The target is a DUF503 domain-containing protein from a Chloroflexota bacterium.

Target sequence: MPIGVLTLHLHLDWSTSLKDKRRAIRPLIQRLQREFNISVAEMDYLDDPRQALIACAHISNDANHTHRTLTKVARWVETHWGDGYIADERIELL

Starting binder sequence: GEERRREAERIAAEFRAKMEALVAEIEARLGDPENLTERELMRLFNRGPNIQGRYLRRLSADEVRELGLEKYIITREDYEEALRRLRRALQ

Here is the predicted structure of the unmutated complex.
């Protein structure tokens, strides 16, 4: 199955407004789209200033390649996105 | 079992090492406060929950207690104290 989805549940404990959250989340999504061959969208908690659910999708002809790509995405977020943290992550291969 | 215990000890050792390295980095940055913003300090502290989530989710609550890992967890109180130290150093 060559389609994979990484779900990242992000917490922004220091955020106090939707404006602050969007300043943290929009650049993250844009950066992930540029750095990786993936589709990225915010999927839930759209009106919550302290949480976001981000889905990243990858398709290829090699399930191991897709899994490795999505693993690299999660590790990149952990090391390069400092406006919050990953509370939970999950990779599902379809 | 013995295999699970060795696995838990391996996970715990990696967690301890990573948290010790993070604390050392934070302390090093606090030693040069004129080149550290409060936002950068916040970002350093946010790395704690990322490490905690990666390693502690693989352990039971009993294993976390038995292996003495609770003392390595960075808390909000730790962050607030570090922030007070930074502010005092910049007065």
């Amino acid at each position: 199955m060559p389609i994979g989805v990484l779900t990242l549940h992000l917490h922004l404990d220091w955020s106090t407004s939707l404006k602050d959250k969007r300043r943290a989340i929009r650049p993250l999504i844009q950066r992930l789209q540029r750095e990786f061959n993936i589709s990225v969208a915010e999927m839930d908690y759209l009106d919550d200033p302290r949480q976001a659910l981000i889905a990243c999708a990858h398709i290829s002809n090699d399930a191991n390649h897709t899994h490795r790509t999505l693993t690299k995405v999660a590790r990149w977020v952990e090391t390069h996105w400092g406006d919050g943290y990953i509370a939970d992550e999950r990779i599902e291969l379809l | 079992g013995e295999e699970r215990r060795r696995e838990a000890e391996r996970i715990a050792a990696e967690f301890r090492a990573k948290m010790e390295a993070l604390v050392a980095e934070i302390e090093a940055r606090l030693g040069d406060p004129e080149n550290l913003t409060e936002r950068e300090l916040m970002r350093l502290f946010n790395r704690g929950p990322n490490i905690q989530g990666r390693y502690l989710r693989r352990l039971s609550a009993d294993e976390v207690r038995e292996l003495g890992l609770e003392k390595y967890i960075i808390t909000r109180e730790d962050y607030e104290e570090a922030l007070r130290r930074l502010r005092r150093a910049l007065q």

None of these binders has been made or assayed; all structures and effects on binding are predictions.

Q: What does N46->S + N50->L + Y79->Q do to the starting binder?

A: It is expected to reduce affinity. Helix 2 trades two amides for a small hydroxyl and a hydrophobic group, and helix 4 loses an aromatic ring. Neither design can be placed reliably on the target, so contacts cannot explain the result. The start remains the running best.

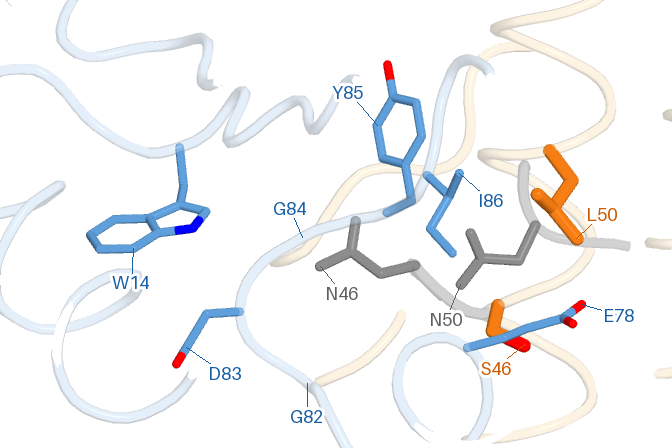
N50->L + N46->S near target W14, E78, G82, D83, G84, Y85 and I86, with old side chains gray, new ones orange and target residues blue. Throughout, dashed lines are the polar contacts of just the one model drawn; the description keeps to bonds found in a majority of the models.

Q: What about R76->K, in helix 4?

A: Predicted affinity stays about the same. Lysine keeps the positive charge, and the binder's placement remains uncertain. The mutation is not kept.

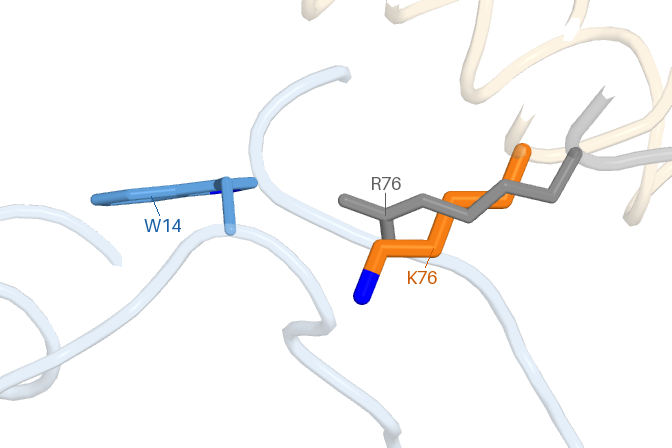
R76->K beside target W14.

Q: Does Y79->F, in the same helix, make a difference?

A: Little change in affinity is expected. Without its hydroxyl, the ring is modelled against target W14, where previously no contact could be assigned. This aromatic contact brings no clear gain, and the start is retained.

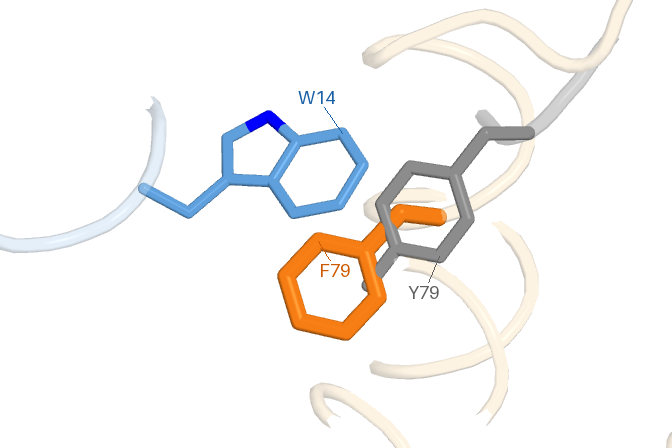
Y79->F beside target W14.

Q: How does P49->F + N50->Q + A61->P fare?

A: This variant is expected to enhance affinity and becomes the running best. Helix 2 now has a defined place on the target. Binder F49 rests against target Y85, while binder Q50 lies along target E78, Y85 and I86, hydrogen bonding to E78 and to the backbone of the strand residue I86. Binder P61, in helix 3, makes no lasting contact.

Removing a proline may steady helix 2, and glutamine may reach partners that the shorter asparagine cannot, but the mutations arrive together and share the credit.

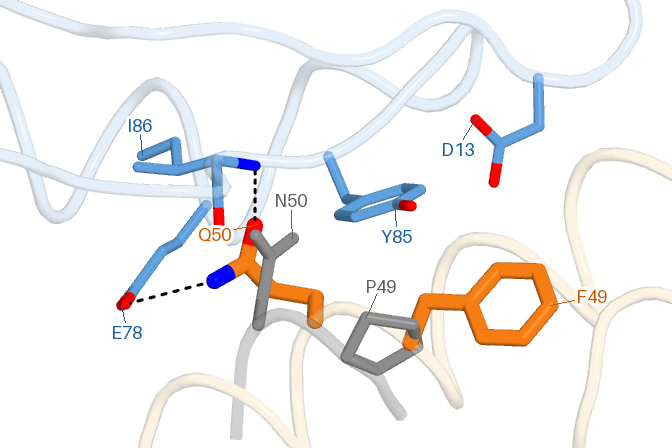
N50->Q + P49->F with target D13, E78, Y85 and I86.

Q: From this new running best, where does M42->T + F49->Y + R57->Q lead?

A: A large loss of affinity is predicted. In the running best, these helix 2 residues meet target W14, Y85 and, faintly, E89, respectively; the variant has no dependable placement. Threonine may be too short to cover the tryptophan, and the added hydroxyl may fit poorly, though neither effect is separated from the loss of arginine.

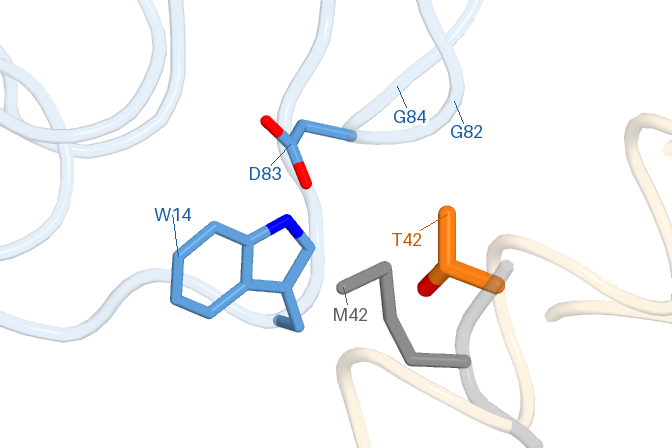
M42->T with target W14, G82, D83 and G84.

Q: What follows from R43->Y + N46->L + Q50->H, all in helix 2?

A: Affinity is expected to fall sharply. Binder R43 had lain against target G82 and formed a salt bridge with D83. Binder N46 had touched target G84 and hydrogen bonded to the G82 backbone. Tyrosine lacks the charge, leucine's side chain cannot hydrogen bond, and histidine may miss the partners of binder Q50. Any of these could explain why the model no longer settles on a binding mode.

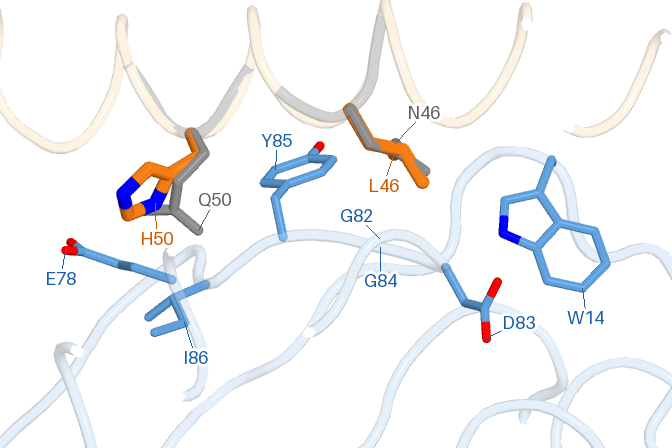
Q50->H + N46->L, overlaid on the earlier design's pose, with target W14, E78, G82, D83, G84, Y85 and I86.

Q: And R39->A on its own?

A: The mutation is expected to reduce affinity. Binder R39, in helix 2, also forms a salt bridge with target D83, and with alanine the binder's position becomes uncertain. This suggests that binder R43 alone does not fully satisfy the acidic loop, and R39 stays.

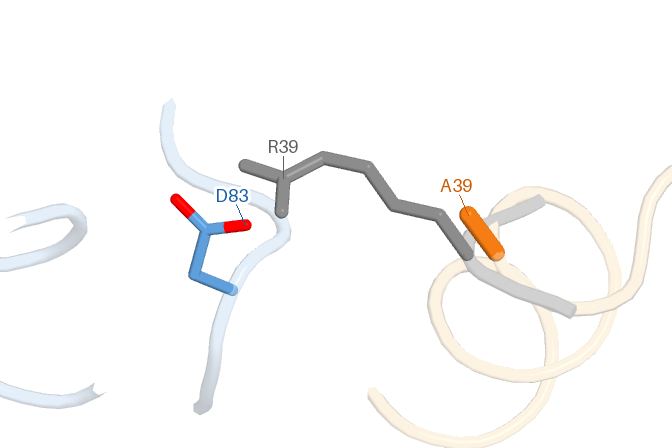
R39->A beside target D83.

Q: What is the effect of V23->R + T37->S + G53->A?

A: It is expected to enhance affinity greatly, and all three mutations enter the running best. Binder positions 23, in helix 1, and 37, in a loop, have no persistent target contact before or after. In helix 2, A53 reaches target Y85, which glycine did not. Its methyl group may fill a gap while also stabilizing the helix, although the other mutations could contribute indirectly.

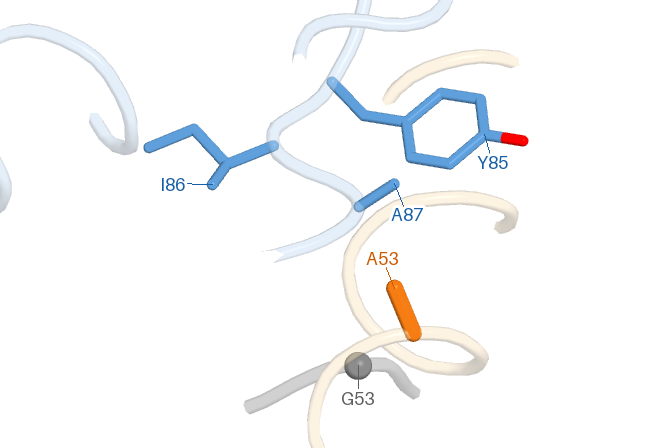
G53->A with target Y85, I86 and A87.

Q: One residue along, what does R54->I do?

A: Predicted affinity drops steeply. Binder R54 forms a salt bridge with E78 on a target helix, whereas isoleucine only grazes that glutamate. A short, branched hydrocarbon appears to be a poor substitute for a long, positive side chain facing a carboxylate.

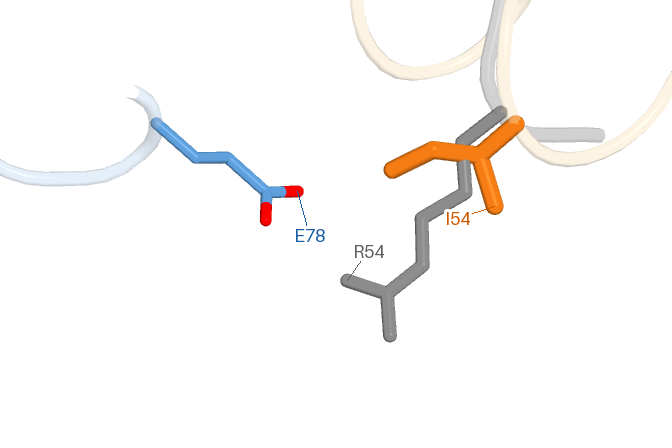
R54->I beside target E78.

Q: How does the running best respond to R43->Q + N46->M + Q50->H?

A: This combination is expected to reduce affinity greatly, and no reliable complex emerges. Glutamine cannot reproduce the salt bridge to target D83, methionine lacks the amide that bonded to the G82 backbone, and histidine changes the geometry facing I86. Together with the earlier variant at these positions, this suggests that at least one of these polar contacts is hard to replace.

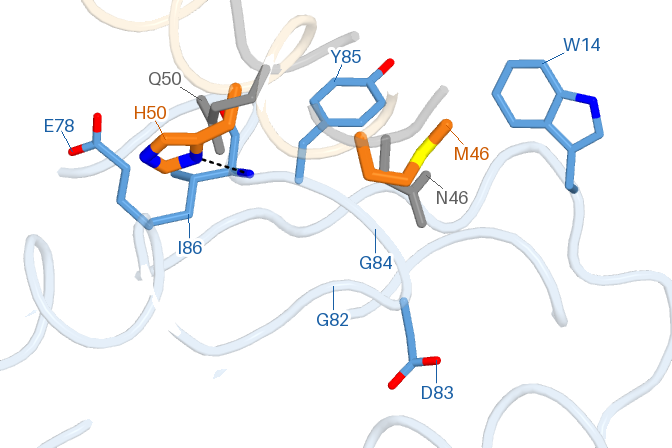
Q50->H + N46->M with target W14, E78, G82, D83, G84, Y85 and I86.

Q: What happens with F49->L?

A: Lower affinity is predicted, so F49 stays. Leucine keeps the contacts with target D13 and Y85 and adds W14. Binder N46 also gains a hydrogen bond to target W14, and binder R76 shifts its packing from target D13 to W14. These contacts do not explain the loss; perhaps a flat aromatic ring fits the target tyrosine better than a branched chain does.

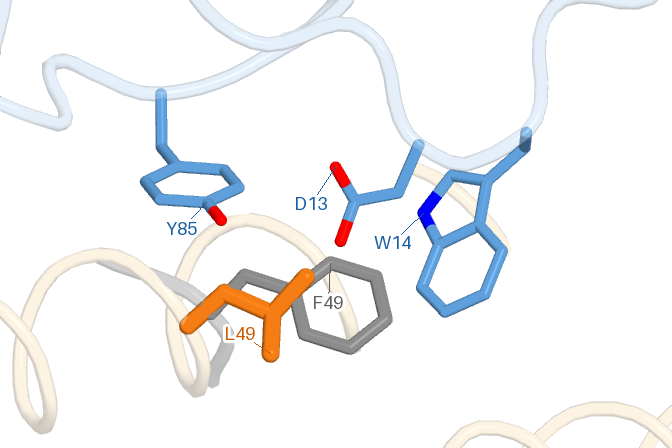
F49->L with target D13, W14 and Y85.

Q: Back in helix 4, what comes of R76->M?

A: It is expected to enhance affinity and joins the running best. Arginine touched target D13 and hydrogen bonded to its backbone, but also sat near the positive charge of target R50. Methionine gives up the hydrogen bond and still leans on D13. Relief from repulsion probably outweighs the lost bond. This is consistent with the earlier lack of benefit from lysine, although that binder had no defined placement.

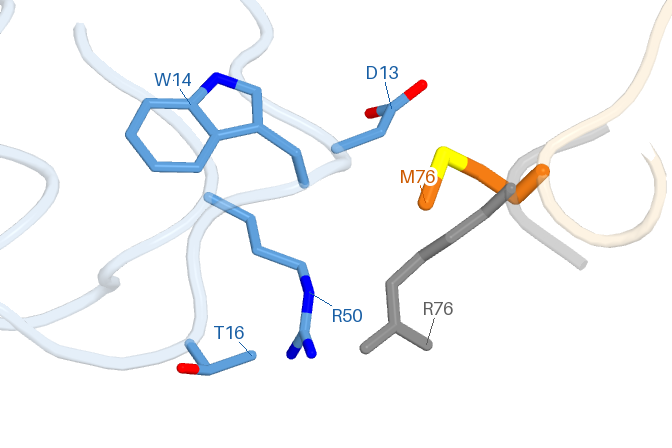
R76->M with target D13, W14, T16 and R50.

Q: What should we expect from Q50->S + R54->K + M76->R?

A: A marked reduction in affinity is predicted. Serine only brushes target E78, Y85 and I86, losing glutamine's bond to the I86 backbone. Lysine, though positive, does not maintain the salt bridge to E78. Binder R76 regains its bond to the target D13 backbone, along with its proximity to target R50.

Elsewhere, binder R43 loses its salt bridge to target D83, binder A53 moves from target Y85 to A87, and binder F49 picks up target W14. The interface seems to shift as a whole, and no single mutation can be blamed.

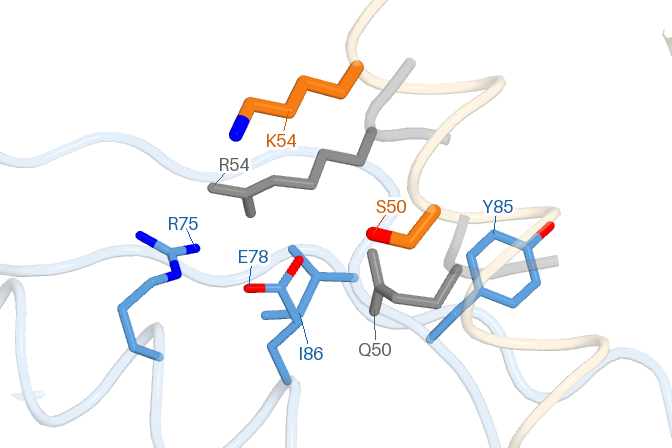
Q50->S + R54->K with target R75, E78, Y85 and I86.

Q: How does M42->R + Q50->S + R54->H compare with the running best?

A: Its expected affinity is much lower, and its placement is unresolved. Binder M42 had nestled against target W14 and D83, a spot that may not suit arginine despite the nearby acid. Serine probably lacks glutamine's reach. Histidine at 54 would ease the repulsion from nearby target R75 but, being mostly neutral, would likely forfeit the salt bridge to E78.

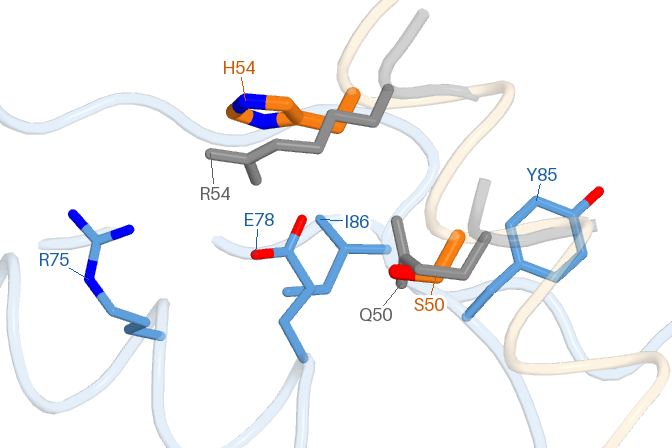
Q50->S + R54->H with target R75, E78, Y85 and I86.

Q: Suppose the mutations are R43->N + F49->V + A53->N?

A: They are expected to reduce affinity substantially, and the model finds no trustworthy arrangement. The charge that paired binder R43 with target D83 is gone. Binder F49 and A53 had both met target Y85; valine may be too small to replace the ring, and asparagine too bulky and polar to replace the methyl group.

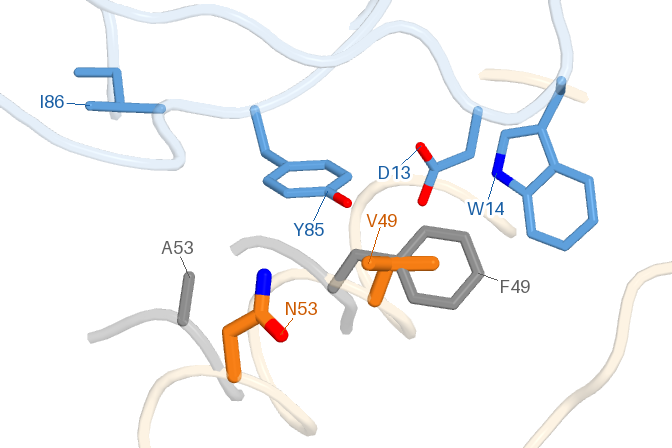
F49->V + A53->N with target D13, W14, Y85 and I86.

Q: What does N46->F + K71->E + M76->R bring?

A: Predicted affinity falls far below that of the running best, with no clear binding mode. Phenylalanine cannot make asparagine's hydrogen bond to target G82 and may crowd the loop at G84. Binder position 71 reverses charge at a loop site that had no stable target contact, and position 76 returns to the less favored arginine. Their separate contributions are unknown.

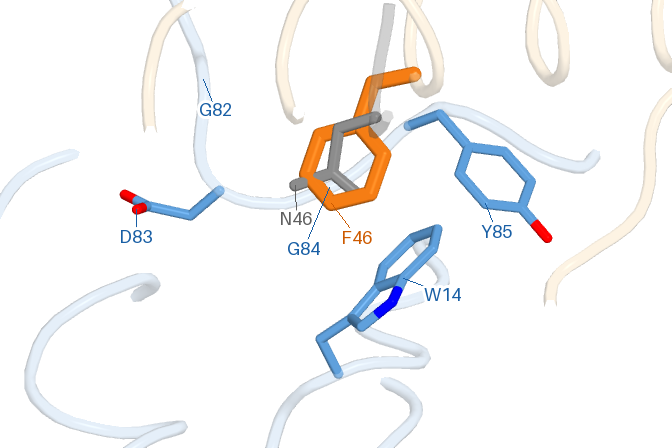
N46->F with target W14, G82, D83, G84 and Y85.

The best design overall carries V23->R + T37->S + P49->F + N50->Q + G53->A + A61->P + R76->M. Its interface is modelled with confidence, and its predicted affinity is far above that of the start.

Final binder sequence: GEERRREAERIAAEFRAKMEALRAEIEARLGDPENLSERELMRLFNRGFQIQARYLRRLSPDEVRELGLEKYIITMEDYEEALRRLRRALQ

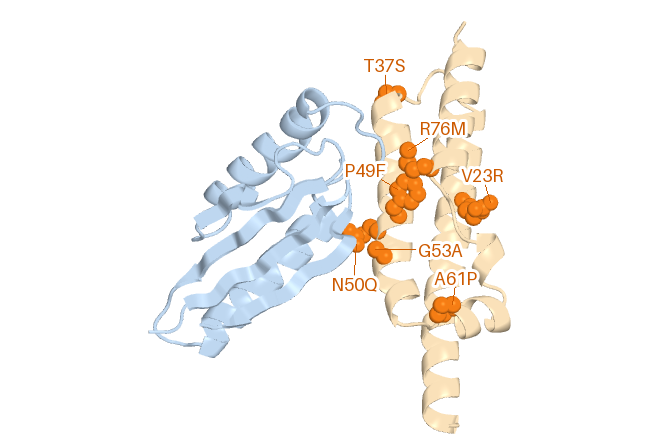
The final complex, with the target pale blue, the binder pale orange and side chains that differ from the start as orange spheres.

What, then, does this target want? The predictions favor a binder whose helix 2 follows the target's G82 to G84 loop and the strand after it, with arginines at both ends of the contact. Binder R39 and R43 pair with target D83, and binder R54 with target E78. Binder R57 pairs with target D88 and bonds to the A87 backbone. Single mutations support R39 and R54 directly.

Between those charges, the predictions favor amides that reach the target's backbone: binder N46 for G82 and binder Q50 for I86. Nonpolar side chains complete the surface, with the binder's aromatic F49 and small A53 against target Y85, its M42 against target W14, and its uncharged M76, from helix 4, against target D13. Of these, only F49 and M76 are supported by single mutations.

The predictions disfavor removing the arginines that face the target's acids, replacing the ring at binder position 49 with a branched chain, and placing positive charge near target R50. On the less direct evidence of combined mutations, they also disfavor exchanging the amides at binder positions 46 and 50 for hydrophobic, ring-bearing or much shorter side chains.